# Tuning an antibody Fv against a bacterial CGNR zinc finger protein

This site on a bacterial zinc finger CGNR domain-containing protein poses a problem of mixed chemistry. Leucines, prolines and alanines lie among charged side chains and exposed loop backbone, so a binder has to cover nonpolar surface without leaving the neighbouring polar groups short of partners.

Target sequence: MNSPRPPAVLIEPMLIGDHAALDLLNTVAQVDGAPRDFLQSDADVLRWLDRMGLPADAPAFTPHALLDATRTLRETVRTLVAQRKAGKNVDVAALNAFLARGHYAVQVVADEGGWRVERRTEQRCVEHLLMPLAEAAAELLANGDFNLVRKCEQSDCTKCFYDRTKSHRRRWCSMATCGNRHKVANFRKRQQG

Starting Fv: VH: EVKLVESGGGLVKPGGSLKLSCAASGFTFSYLHTSWVRQTADKRLEWVASISYIGYILYSGSVKGRFTISRDIARNILYLQMSSLRSEDTAMYYCARKDSEINAMAYWGQGTLVTVSA VL: DVVVTQTPLSLPVSLGDQASISCRSSQSLVNSYGFTHLEWYLQKPGQSPKLLIYKVSNRASGVPDRFSGSGSGTDFTLKISRVEAEDLGVYYCFQGSRSPGTFGGGTKLEIK

In silico complex, binder last:
Amino acid sequence: MNSPRPPAVLIEPMLIGDHAALDLLNTVAQVDGAPRDFLQSDADVLRWLDRMGLPADAPAFTPHALLDATRTLRETVRTLVAQRKAGKNVDVAALNAFLARGHYAVQVVADEGGWRVERRTEQRCVEHLLMPLAEAAAELLANGDFNLVRKCEQSDCTKCFYDRTKSHRRRWCSMATCGNRHKVANFRKRQQG
Amino acid sequence: EVKLVESGGGLVKPGGSLKLSCAASGFTFSYLHTSWVRQTADKRLEWVASISYIGYILYSGSVKGRFTISRDIARNILYLQMSSLRSEDTAMYYCARKDSEINAMAYWGQGTLVTVSA
Amino acid sequence: DVVVTQTPLSLPVSLGDQASISCRSSQSLVNSYGFTHLEWYLQKPGQSPKLLIYKVSNRASGVPDRFSGSGSGTDFTLKISRVEAEDLGVYYCFQGSRSPGTFGGGTKLEIK
């Protein structure tokens, strides 16, 4: 009986994948039995990226540019993860093209008391804003243990995660949600039969 | 239950080094936004360093170039490597984590004390 | 760095009083994405800080409704409608809208 607020579950995806690249895929999820893309506008993407901890400044971009780039990256990563899980040849050309568009130069600069390494970019574009996410995807594909990249076992859930548990036996995106739904469904089946 | 436990604090001379650890239970540190925040004897709080959900690292100007934040995802540990320590680095060091739905530091450890003294 | 200034530095109260704490920022806390990350924390003696309010006016889980936050731009306020003994301690505002995040200097809420 709390006062109403905008429902976070209905307008924001859950961050439960334990990997940024997998939570990018989880921006499409099942809500009330139907697929929902939580990223419907540049504003939706900015809200999601704010939760991800992007820098405070974003470049200027034309309407829909951020949405389009984010959806392109998401679907590219979805394909690559599926290929890697299936043991197929992984065609990284599209991901590499995305990374190239957001490239930066690494420079050594003088600092009081020594030297440091600094990332610099000569242009600011939407791909630059998304680079940490694209790099996370690249690292997952190159170095991830794909036996630990798993889909939630609830039959009507599409969420995926990187299983970082000690036992490596995580079954659900969240016990509080899909785990409970599975327990309730099994209880009802035993009652029917 | 979410729980954060800092360790590695102690007494160190100026110019010295120390490595702080923050062990997490009840969740993984993997791609969560995590931070070090310190409190001096006058009770002022200073954000020190953070790793965002997507791995973006930031440092306060007072520690940049001297401190390194990192995490060991497999061990579920956040680190703060401190070097070139100064007397003004004396503080209680807290590990803090954002709650992903509210995007604010909802979880804090108990802190570990660092004293930099000749 | 964004400077965040709290007033008062010390706030003596009697139990049951209303209390009000101000947080003023040196620049607007509306970030380039349109979001305001202004937070309030309470630190009780011997404890670590505890989140009370996030995004200006939203109460964190378990925070009583006698706590309310308000404000916009550069000026923000935390109000406690009826101070209880458990509310005593030091209150901090924090801005996370501009890098790096910064804390106010603190306001000690204490018994007269």
């Amino acid at each position: 009986m709390n006062s109403p607020r905008p429902p976070a579950v209905l307008i924001e995806p859950m961050l439960i994948g334990d990997h940024a690249a997998l939570d990018l895929l989880n921006t499409v999820a099942q809500v009330d039995g139907a697929p929902r893309d939580f990223l419907q506008s540049d504003a939706d993407v900015l809200r999601w990226l704010d939760r991800m901890g992007l820098p405070a400044d974003a470049p200027a971009f034309t309407p829909h540019a951020l949405l389009d780039a984010t959806r392109t990256l998401r679907e590219t990563v979805r394909t690559l993860v599926a290929q890697r899980k299936a043991g197929k040849n992984v065609d990284v050309a599209a991901l590499n093209a995305f990374l190239a568009r957001g490239h930066y130069a690494v420079q050594v600069v003088a600092d009081e008391g020594g030297w440091r390494v600094e990332r610099r970019t000569e242009q600011r574009c939407v791909e630059h804003l998304l680079m940490p996410l694209a790099e996370a995807a690249a690292e997952l594909l190159a170095n991830g243990d794909f036996n630990l990249v798993r889909k939630c076992e609830q039959s009507d859930c599409t969420k995926c995660f990187y299983d970082r548990t000690k036992s490596h036996r995580r079954r659900w995106c969240s016990m509080a949600t899909c785990g409970n739904r599975h327990k309730v469904a099994n209880f009802r089946k035993r009652q029917q039969g | 239950e979410v729980k954060l436990v800092e360790s590695g604090g102690g007494l160190v001379k100026p110019g010295g080094s120390l490595k702080l650890s923050c062990a997490a239970s009840g969740f993984t540190f993997s791609y969560l936004h995590t931070s070090w925040v310190r409190q001096t004897a006058d009770k002022r709080l200073e954000w020190v360093a953070s790793i965002s959900y997507i791995g973006y690292i930031l440092y306060s100007g007072s520690v940049k170039g001297r401190f390194t934040i990192s995490r060991d995802i497999a061990r579920n540990i956040l680190y703060l490597q401190m070097s070139s320590l100064r007397s003004e680095d004396t503080a209680m060091y807290y590990c803090a984590r954002k709650d992903s739905e509210i995007n604010a530091m909802a979880y804090w450890g108990q802190g570990t004390l660092v004293t930099v003294s000749a | 760095d964004v400077v965040v200034t709290q007033t008062p530095l010390s706030l003596p109260v009697s139990l049951g009083d209303q209390a009000s704490i101000s947080c003023r920022s040196s620049q607007s806390l509306v970030n380039s994405y349109g979001f305001t990350h202004l937070e309030w924390y309470l630190q009780k003696p011997g404890q670590s800080p505890k989140l009370l309010i996030y995004k200006v006016s939203n109460r964190a889980s378990g925070v009583p409704d006698r706590f309310s936050g308000s404000g916009s731009g550069t000026d923000f306020t935390l109000k406690i409608s009826r101070v209880e003994a458990e509310d005593l301690g030091v209150y901090y505002c924090f801005q996370g809208s501009r890098s790096p995040g910064t804390f106010g200097g603190g306001t000690k809420l204490e018994i007269k």

All structures here are computed rather than measured, and every verdict on binding is a prediction drawn from the modelled interface. Numbering runs sequentially along each chain, with no antibody scheme. Each mutant is built on and compared with the template, the best design so far.

At the start, the heavy chain covers target D18 to D23 and reaches target R51 to P55. Light CDR-L1 lies along target L46 to A58, with light N31, light H37 and heavy N103 all hydrogen bonding to target D50.

## Heavy S30T and light R98I

The pair heavy S30T and light R98I leaves predicted binding about the same. In CDR-H1, serine only grazes target D18 and R164, while threonine packs against R164. Light position 98, in CDR-L3, has no stable contact as either residue. Neither mutation is kept.

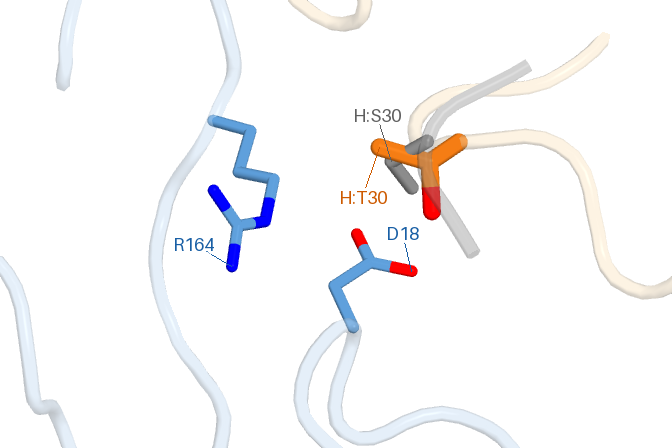
Heavy S30T near target D18 and R164, with the old binder laid onto the new pose, the old side chain gray, the new one orange and target residues blue. Only one of the repeated predictions is pictured each time, with dashes for its possible hydrogen bonds; the text follows the consensus of the predictions, so the two can differ.

## Light Y33E

Light Y33E gives a large predicted loss. The tyrosine packs against target L46, A56 and A58 and hydrogen bonds to the P55 backbone, whereas the glutamate mutant cannot be placed reliably on the target. A carboxylate probably suits this nonpolar patch poorly, especially near target D50 and D57. Tyrosine stays.

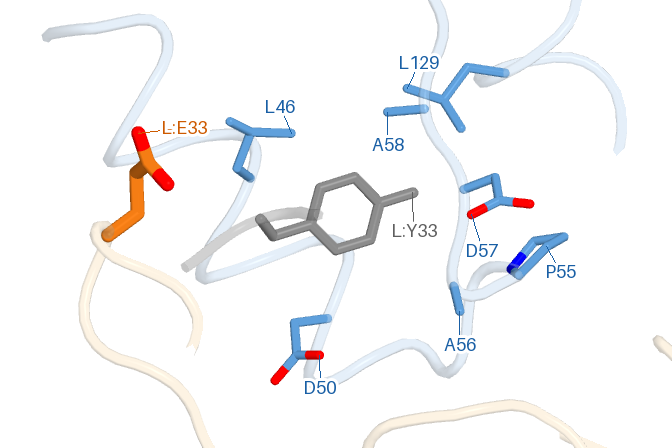
Light Y33E laid onto the earlier design's pose, with target L46, D50, P55 to A58 and L129.

## Heavy S52N

With heavy S52N, predicted binding is stronger. This CDR-H2 serine packs on target G53, while asparagine only brushes G53 and L54. The pose shifts, however, and light S32 now packs on target D57. Light Y33 trades target A58 for L49 and moves its backbone hydrogen bond from P55 to L54. The benefit may come from this reseating. The mutant becomes the template.

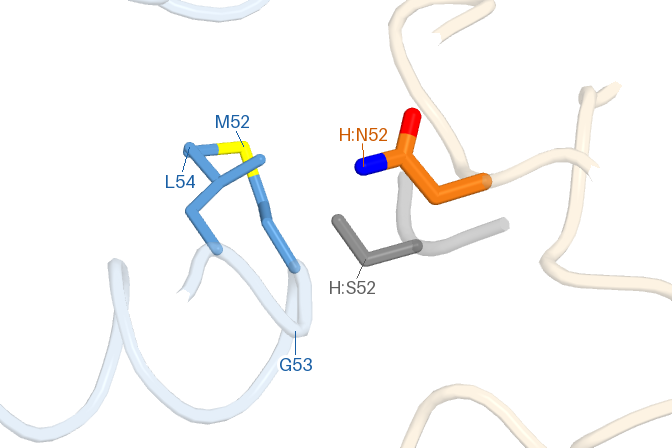
Heavy S52N beside target M52, G53 and L54.

## Heavy Y56L and light S32N

Combining heavy Y56L with light S32N makes little predicted difference. Heavy Y56, in CDR-H2, has no persistent contact in this template, and leucine merely skims target P55. Light N32 keeps the serine's hydrogen bond to the target A56 backbone and packs on A56 and A58 instead of D57 and A58. The pose moves, but the template stands.

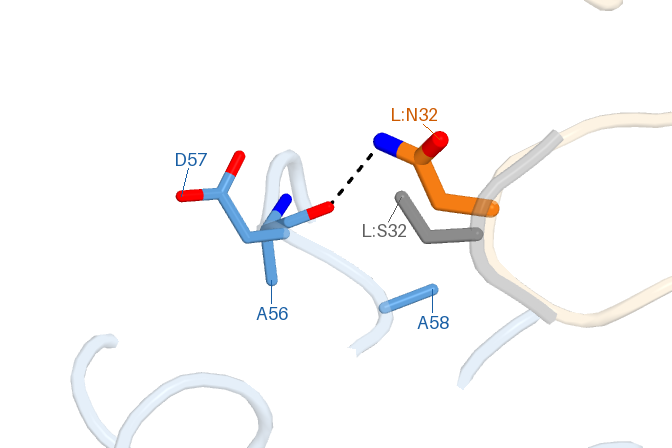
Light S32N against target A56, D57 and A58.

## Heavy S30T and heavy I54V

Together, heavy S30T and heavy I54V are predicted to strengthen binding. Position 30 gives up a backbone hydrogen bond to target D18. In CDR-H2, the shorter valine retains target L54 but loses A20 and P132. These losses do not explain the gain, and neither mutation is tested alone. Both enter the template.

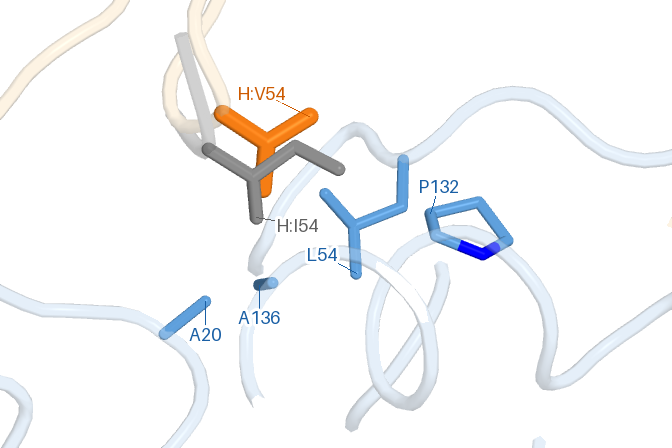
Heavy I54V with target A20, L54, P132 and A136.

## Light F35I

Predicted binding is much weaker with light F35I. This CDR-L1 phenylalanine rests on target R47 and D50, but isoleucine reaches only D50, and light S32 also loses its packing on target A58. A flat ring probably covers the long arginine side chain better than a short, branched group can. The mutation is dropped.

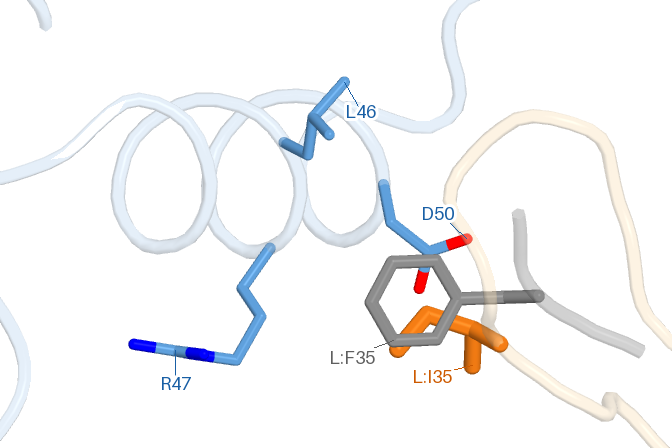
Light F35I beside target L46, R47 and D50.

## Light S32N and light Y33F

Light S32N with light Y33F is predicted to weaken binding. The asparagine keeps the hydrogen bond to the target A56 backbone and adds packing on D57. Phenylalanine preserves the ring's packing but, lacking a hydroxyl, only packs on target L54 where tyrosine hydrogen bonds to its backbone. Heavy N103 also loses contact with target R51. The cost cannot be assigned to either mutation, and neither is kept.

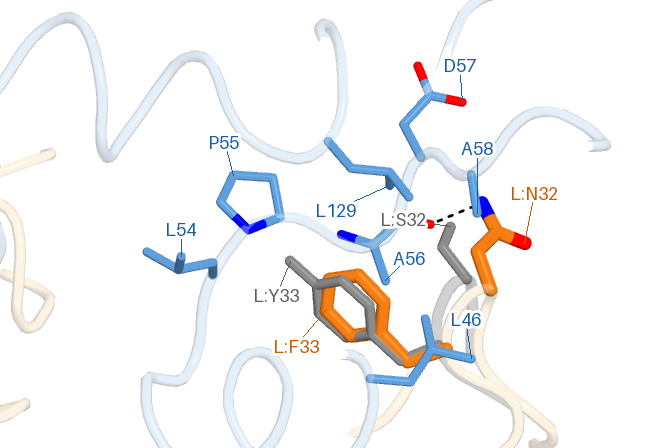
Light Y33F and S32N with target L46, L54 to A58 and L129.

## Heavy T28S and heavy I102S

Heavy T28S plus heavy I102S brings a predicted loss. Neither position, in CDR-H1 and CDR-H3 respectively, holds a lasting target contact before or after, so the contacts offer no explanation. An effect on loop shape is possible. The template is unchanged.

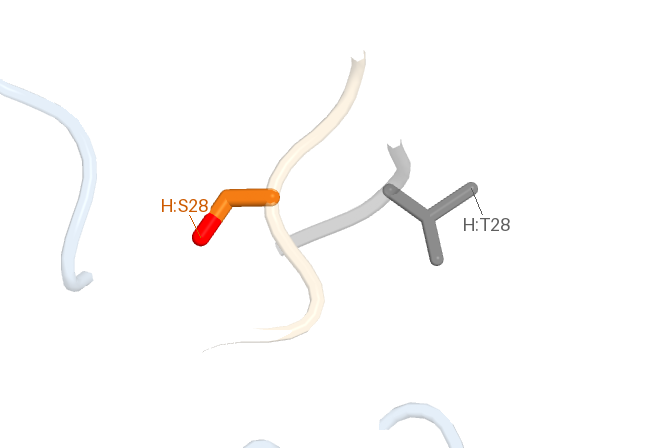
Heavy T28S, with no target residue close enough to be drawn.

## Heavy Y56H and light Y33F

For heavy Y56H with light Y33F, predicted binding holds level. In this template, heavy Y56 packs on target P55 and hydrogen bonds to E135, while histidine only grazes E135. Light F33 loses the bond to the target L54 backbone but extends its packing to P55, A58 and L129, and light S32 gains a bond to the target D57 backbone. The effects may cancel. Neither mutation is retained.

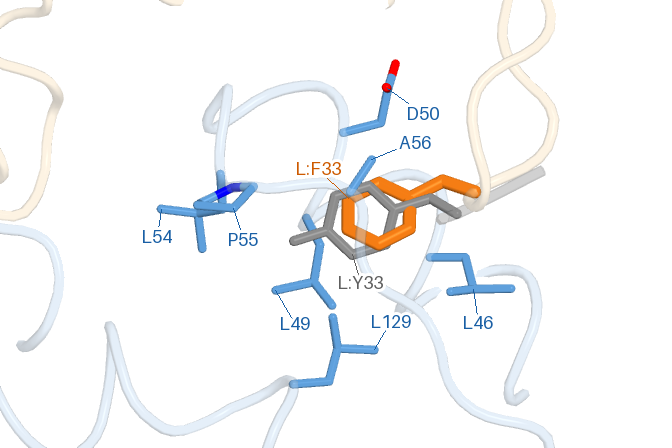
Light Y33F among target L46, L49, D50, L54 to A56 and L129.

## Heavy T30S and heavy E101R

No clear predicted change follows from heavy T30S and heavy E101R. Serine packs on target D18, which threonine hardly reaches. The charge reversal in CDR-H3 removes a salt bridge to target R51, although heavy S100 gains a backbone hydrogen bond to that arginine. The bridge seems dispensable in this combination, and the template stays.

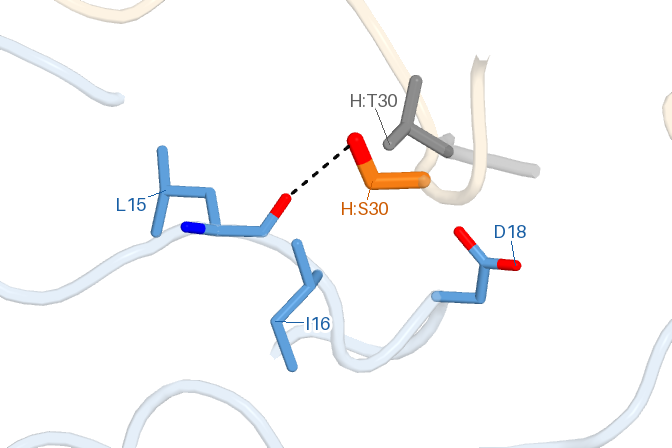
Heavy T30S near target L15, I16 and D18.

## Heavy T28S

On its own, heavy T28S is neutral for predicted binding. Neither side chain engages the target consistently, though heavy N103 loses its packing on target R51. This points to heavy I102S, alone or in combination, as the likely source of the earlier predicted loss. Threonine is retained.

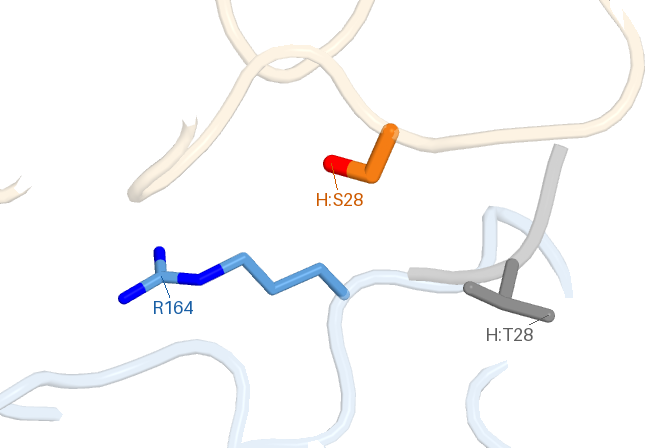
Heavy T28S near target R164, with the old binder laid onto the new pose.

## Heavy T34S and light Y33F

Heavy T34S paired with light Y33F yields a predicted gain. Light F33 again exchanges the target L54 hydrogen bond for packing on P55, A58 and L129. Heavy position 34, in CDR-H1, makes no regular contact as either residue. Heavy F29, however, now packs on target I16 and D18, and heavy Y53 bonds to the D18 backbone, while heavy N103 loses target R51.

The smaller serine may let the heavy loops settle, but Y33F has fared differently with each partner, so the credit belongs to the pair. Both are carried forward.

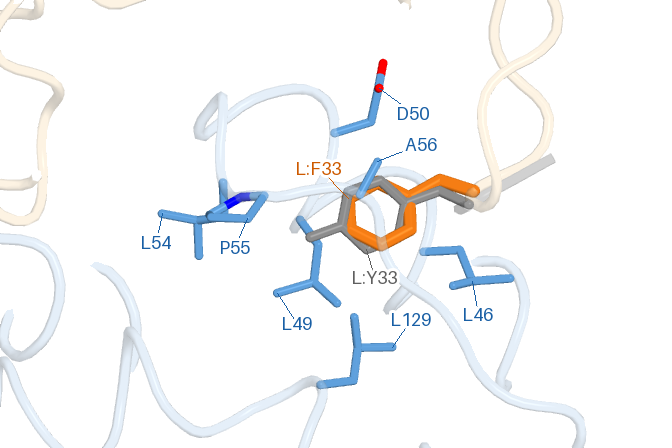
Light Y33F with target L46, L49, D50, L54 to A56 and L129.

## Heavy L32K and light F33L

Predicted binding barely moves with heavy L32K and light F33L. In CDR-H1, leucine grazes target D18, and lysine only brushes D18 and L15. Light L33 loses target P55 and A58 but keeps L46, L49, D50, A56 and L129, which may be enough nonpolar cover. Elsewhere, heavy Y53 lets go of target D18 and light F35 picks up target L46. The template remains.

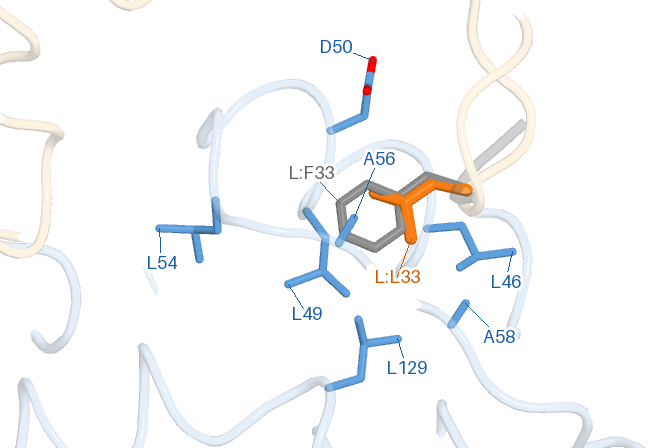
Light F33L among target L46, L49, D50, L54, A56, A58 and L129.

## Heavy Y53L and light F33L

Heavy Y53L with light F33L produces neither a predicted gain nor a loss. The CDR-H2 tyrosine hydrogen bonds to target D23 and the D18 and H19 backbone, whereas leucine only packs on M52 and L54. Light L33 again gives up target P55 and A58. The lost bonds cost surprisingly little, perhaps because they largely replace bonds to water. Neither mutation is adopted.

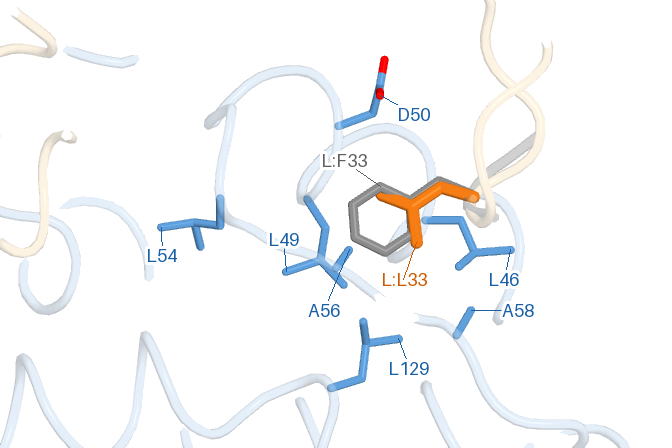
Light F33L beside target L46, L49, D50, L54, A56, A58 and L129.

## Light S32N and light F33Y

Introducing light S32N and light F33Y leaves predicted binding essentially unchanged. Serine hydrogen bonds to the backbone of target A56, D57 and A58, while asparagine bonds only to A56. Tyrosine restores the bond to the target L54 backbone but loses L46, P55, A58 and L129. The template is kept.

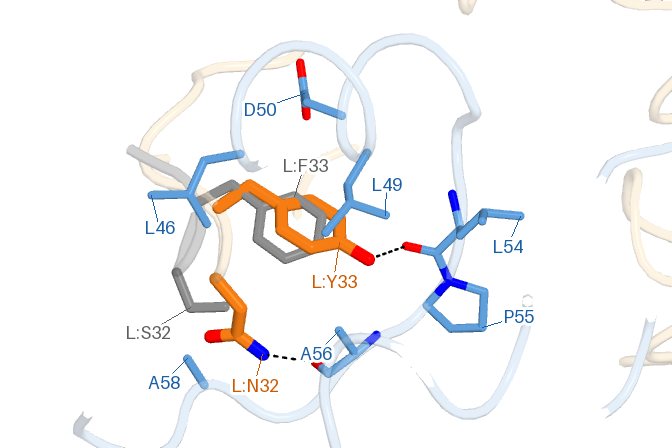
Light F33Y and S32N with target L46, L49, D50, L54 to A56 and A58.

## Light F35I

On the current template, light F35I is predicted to weaken binding. As before, isoleucine keeps target D50 but loses R47. The penalty is smaller this time, yet its recurrence supports a role for the ring against the arginine. Phenylalanine stays.

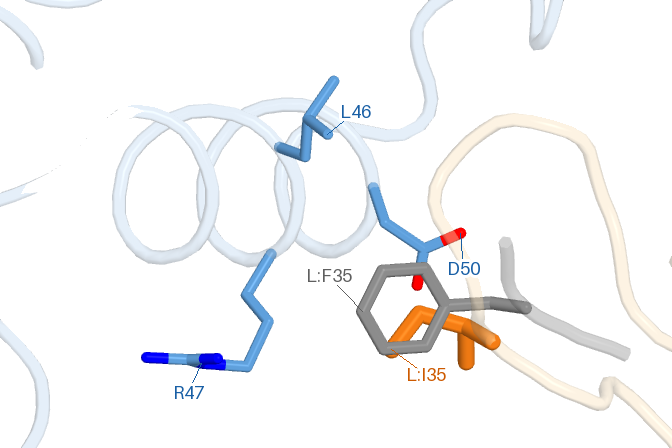
Light F35I with target L46, R47 and D50.

## The resulting design

The best design carries heavy S30T, T34S, S52N and I54V, plus light Y33F. Its predicted binding is much stronger than that of the starting Fv, and its interface is modelled with confidence.

Final Fv: VH: EVKLVESGGGLVKPGGSLKLSCAASGFTFTYLHSSWVRQTADKRLEWVASINYVGYILYSGSVKGRFTISRDIARNILYLQMSSLRSEDTAMYYCARKDSEINAMAYWGQGTLVTVSA VL: DVVVTQTPLSLPVSLGDQASISCRSSQSLVNSFGFTHLEWYLQKPGQSPKLLIYKVSNRASGVPDRFSGSGSGTDFTLKISRVEAEDLGVYYCFQGSRSPGTFGGGTKLEIK

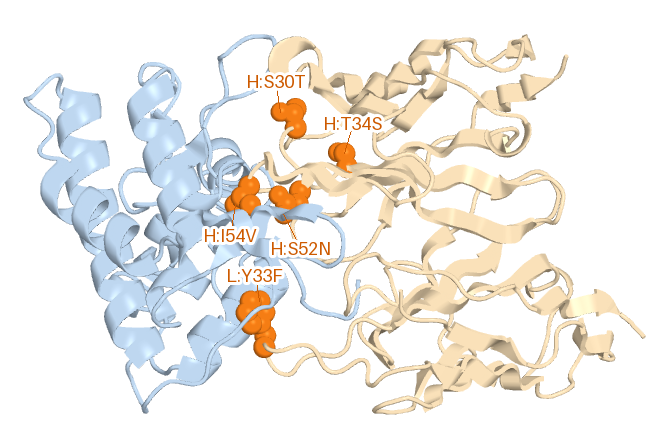
The whole final complex, with the target pale blue, the binder pale orange and the side chains that differ from the start as orange spheres.

## What this target wants from a binder

The predictions most clearly favor nonpolar cover from CDR-L1. Light 35 does better with phenylalanine over target R47 and D50 than with isoleucine. Light 33 suits a large, uncharged side chain against the patch around target L46, L49 and A56: phenylalanine, tyrosine and leucine are all accommodated, while glutamate should be avoided. Light S32 follows the backbone of target A56 to A58, and no mutant with asparagine there brings a predicted gain. Light N31, light H37 and heavy N103 supply hydrogen bonds to target D50, though their importance is untested.

On the heavy chain, F29, T30, Y31 and Y53 surround target D18, V54 and Y56 pack near target L54, P55 and P132, and E101 pairs with target R51. The polar contacts of heavy Y53, Y56 and E101 appear replaceable, at least in paired mutants. The predictions favor asparagine at heavy 52, heavy T30 together with V54, and heavy S34 together with light F33. They also caution against serine at heavy 102, even though that position makes no stable contact with the target.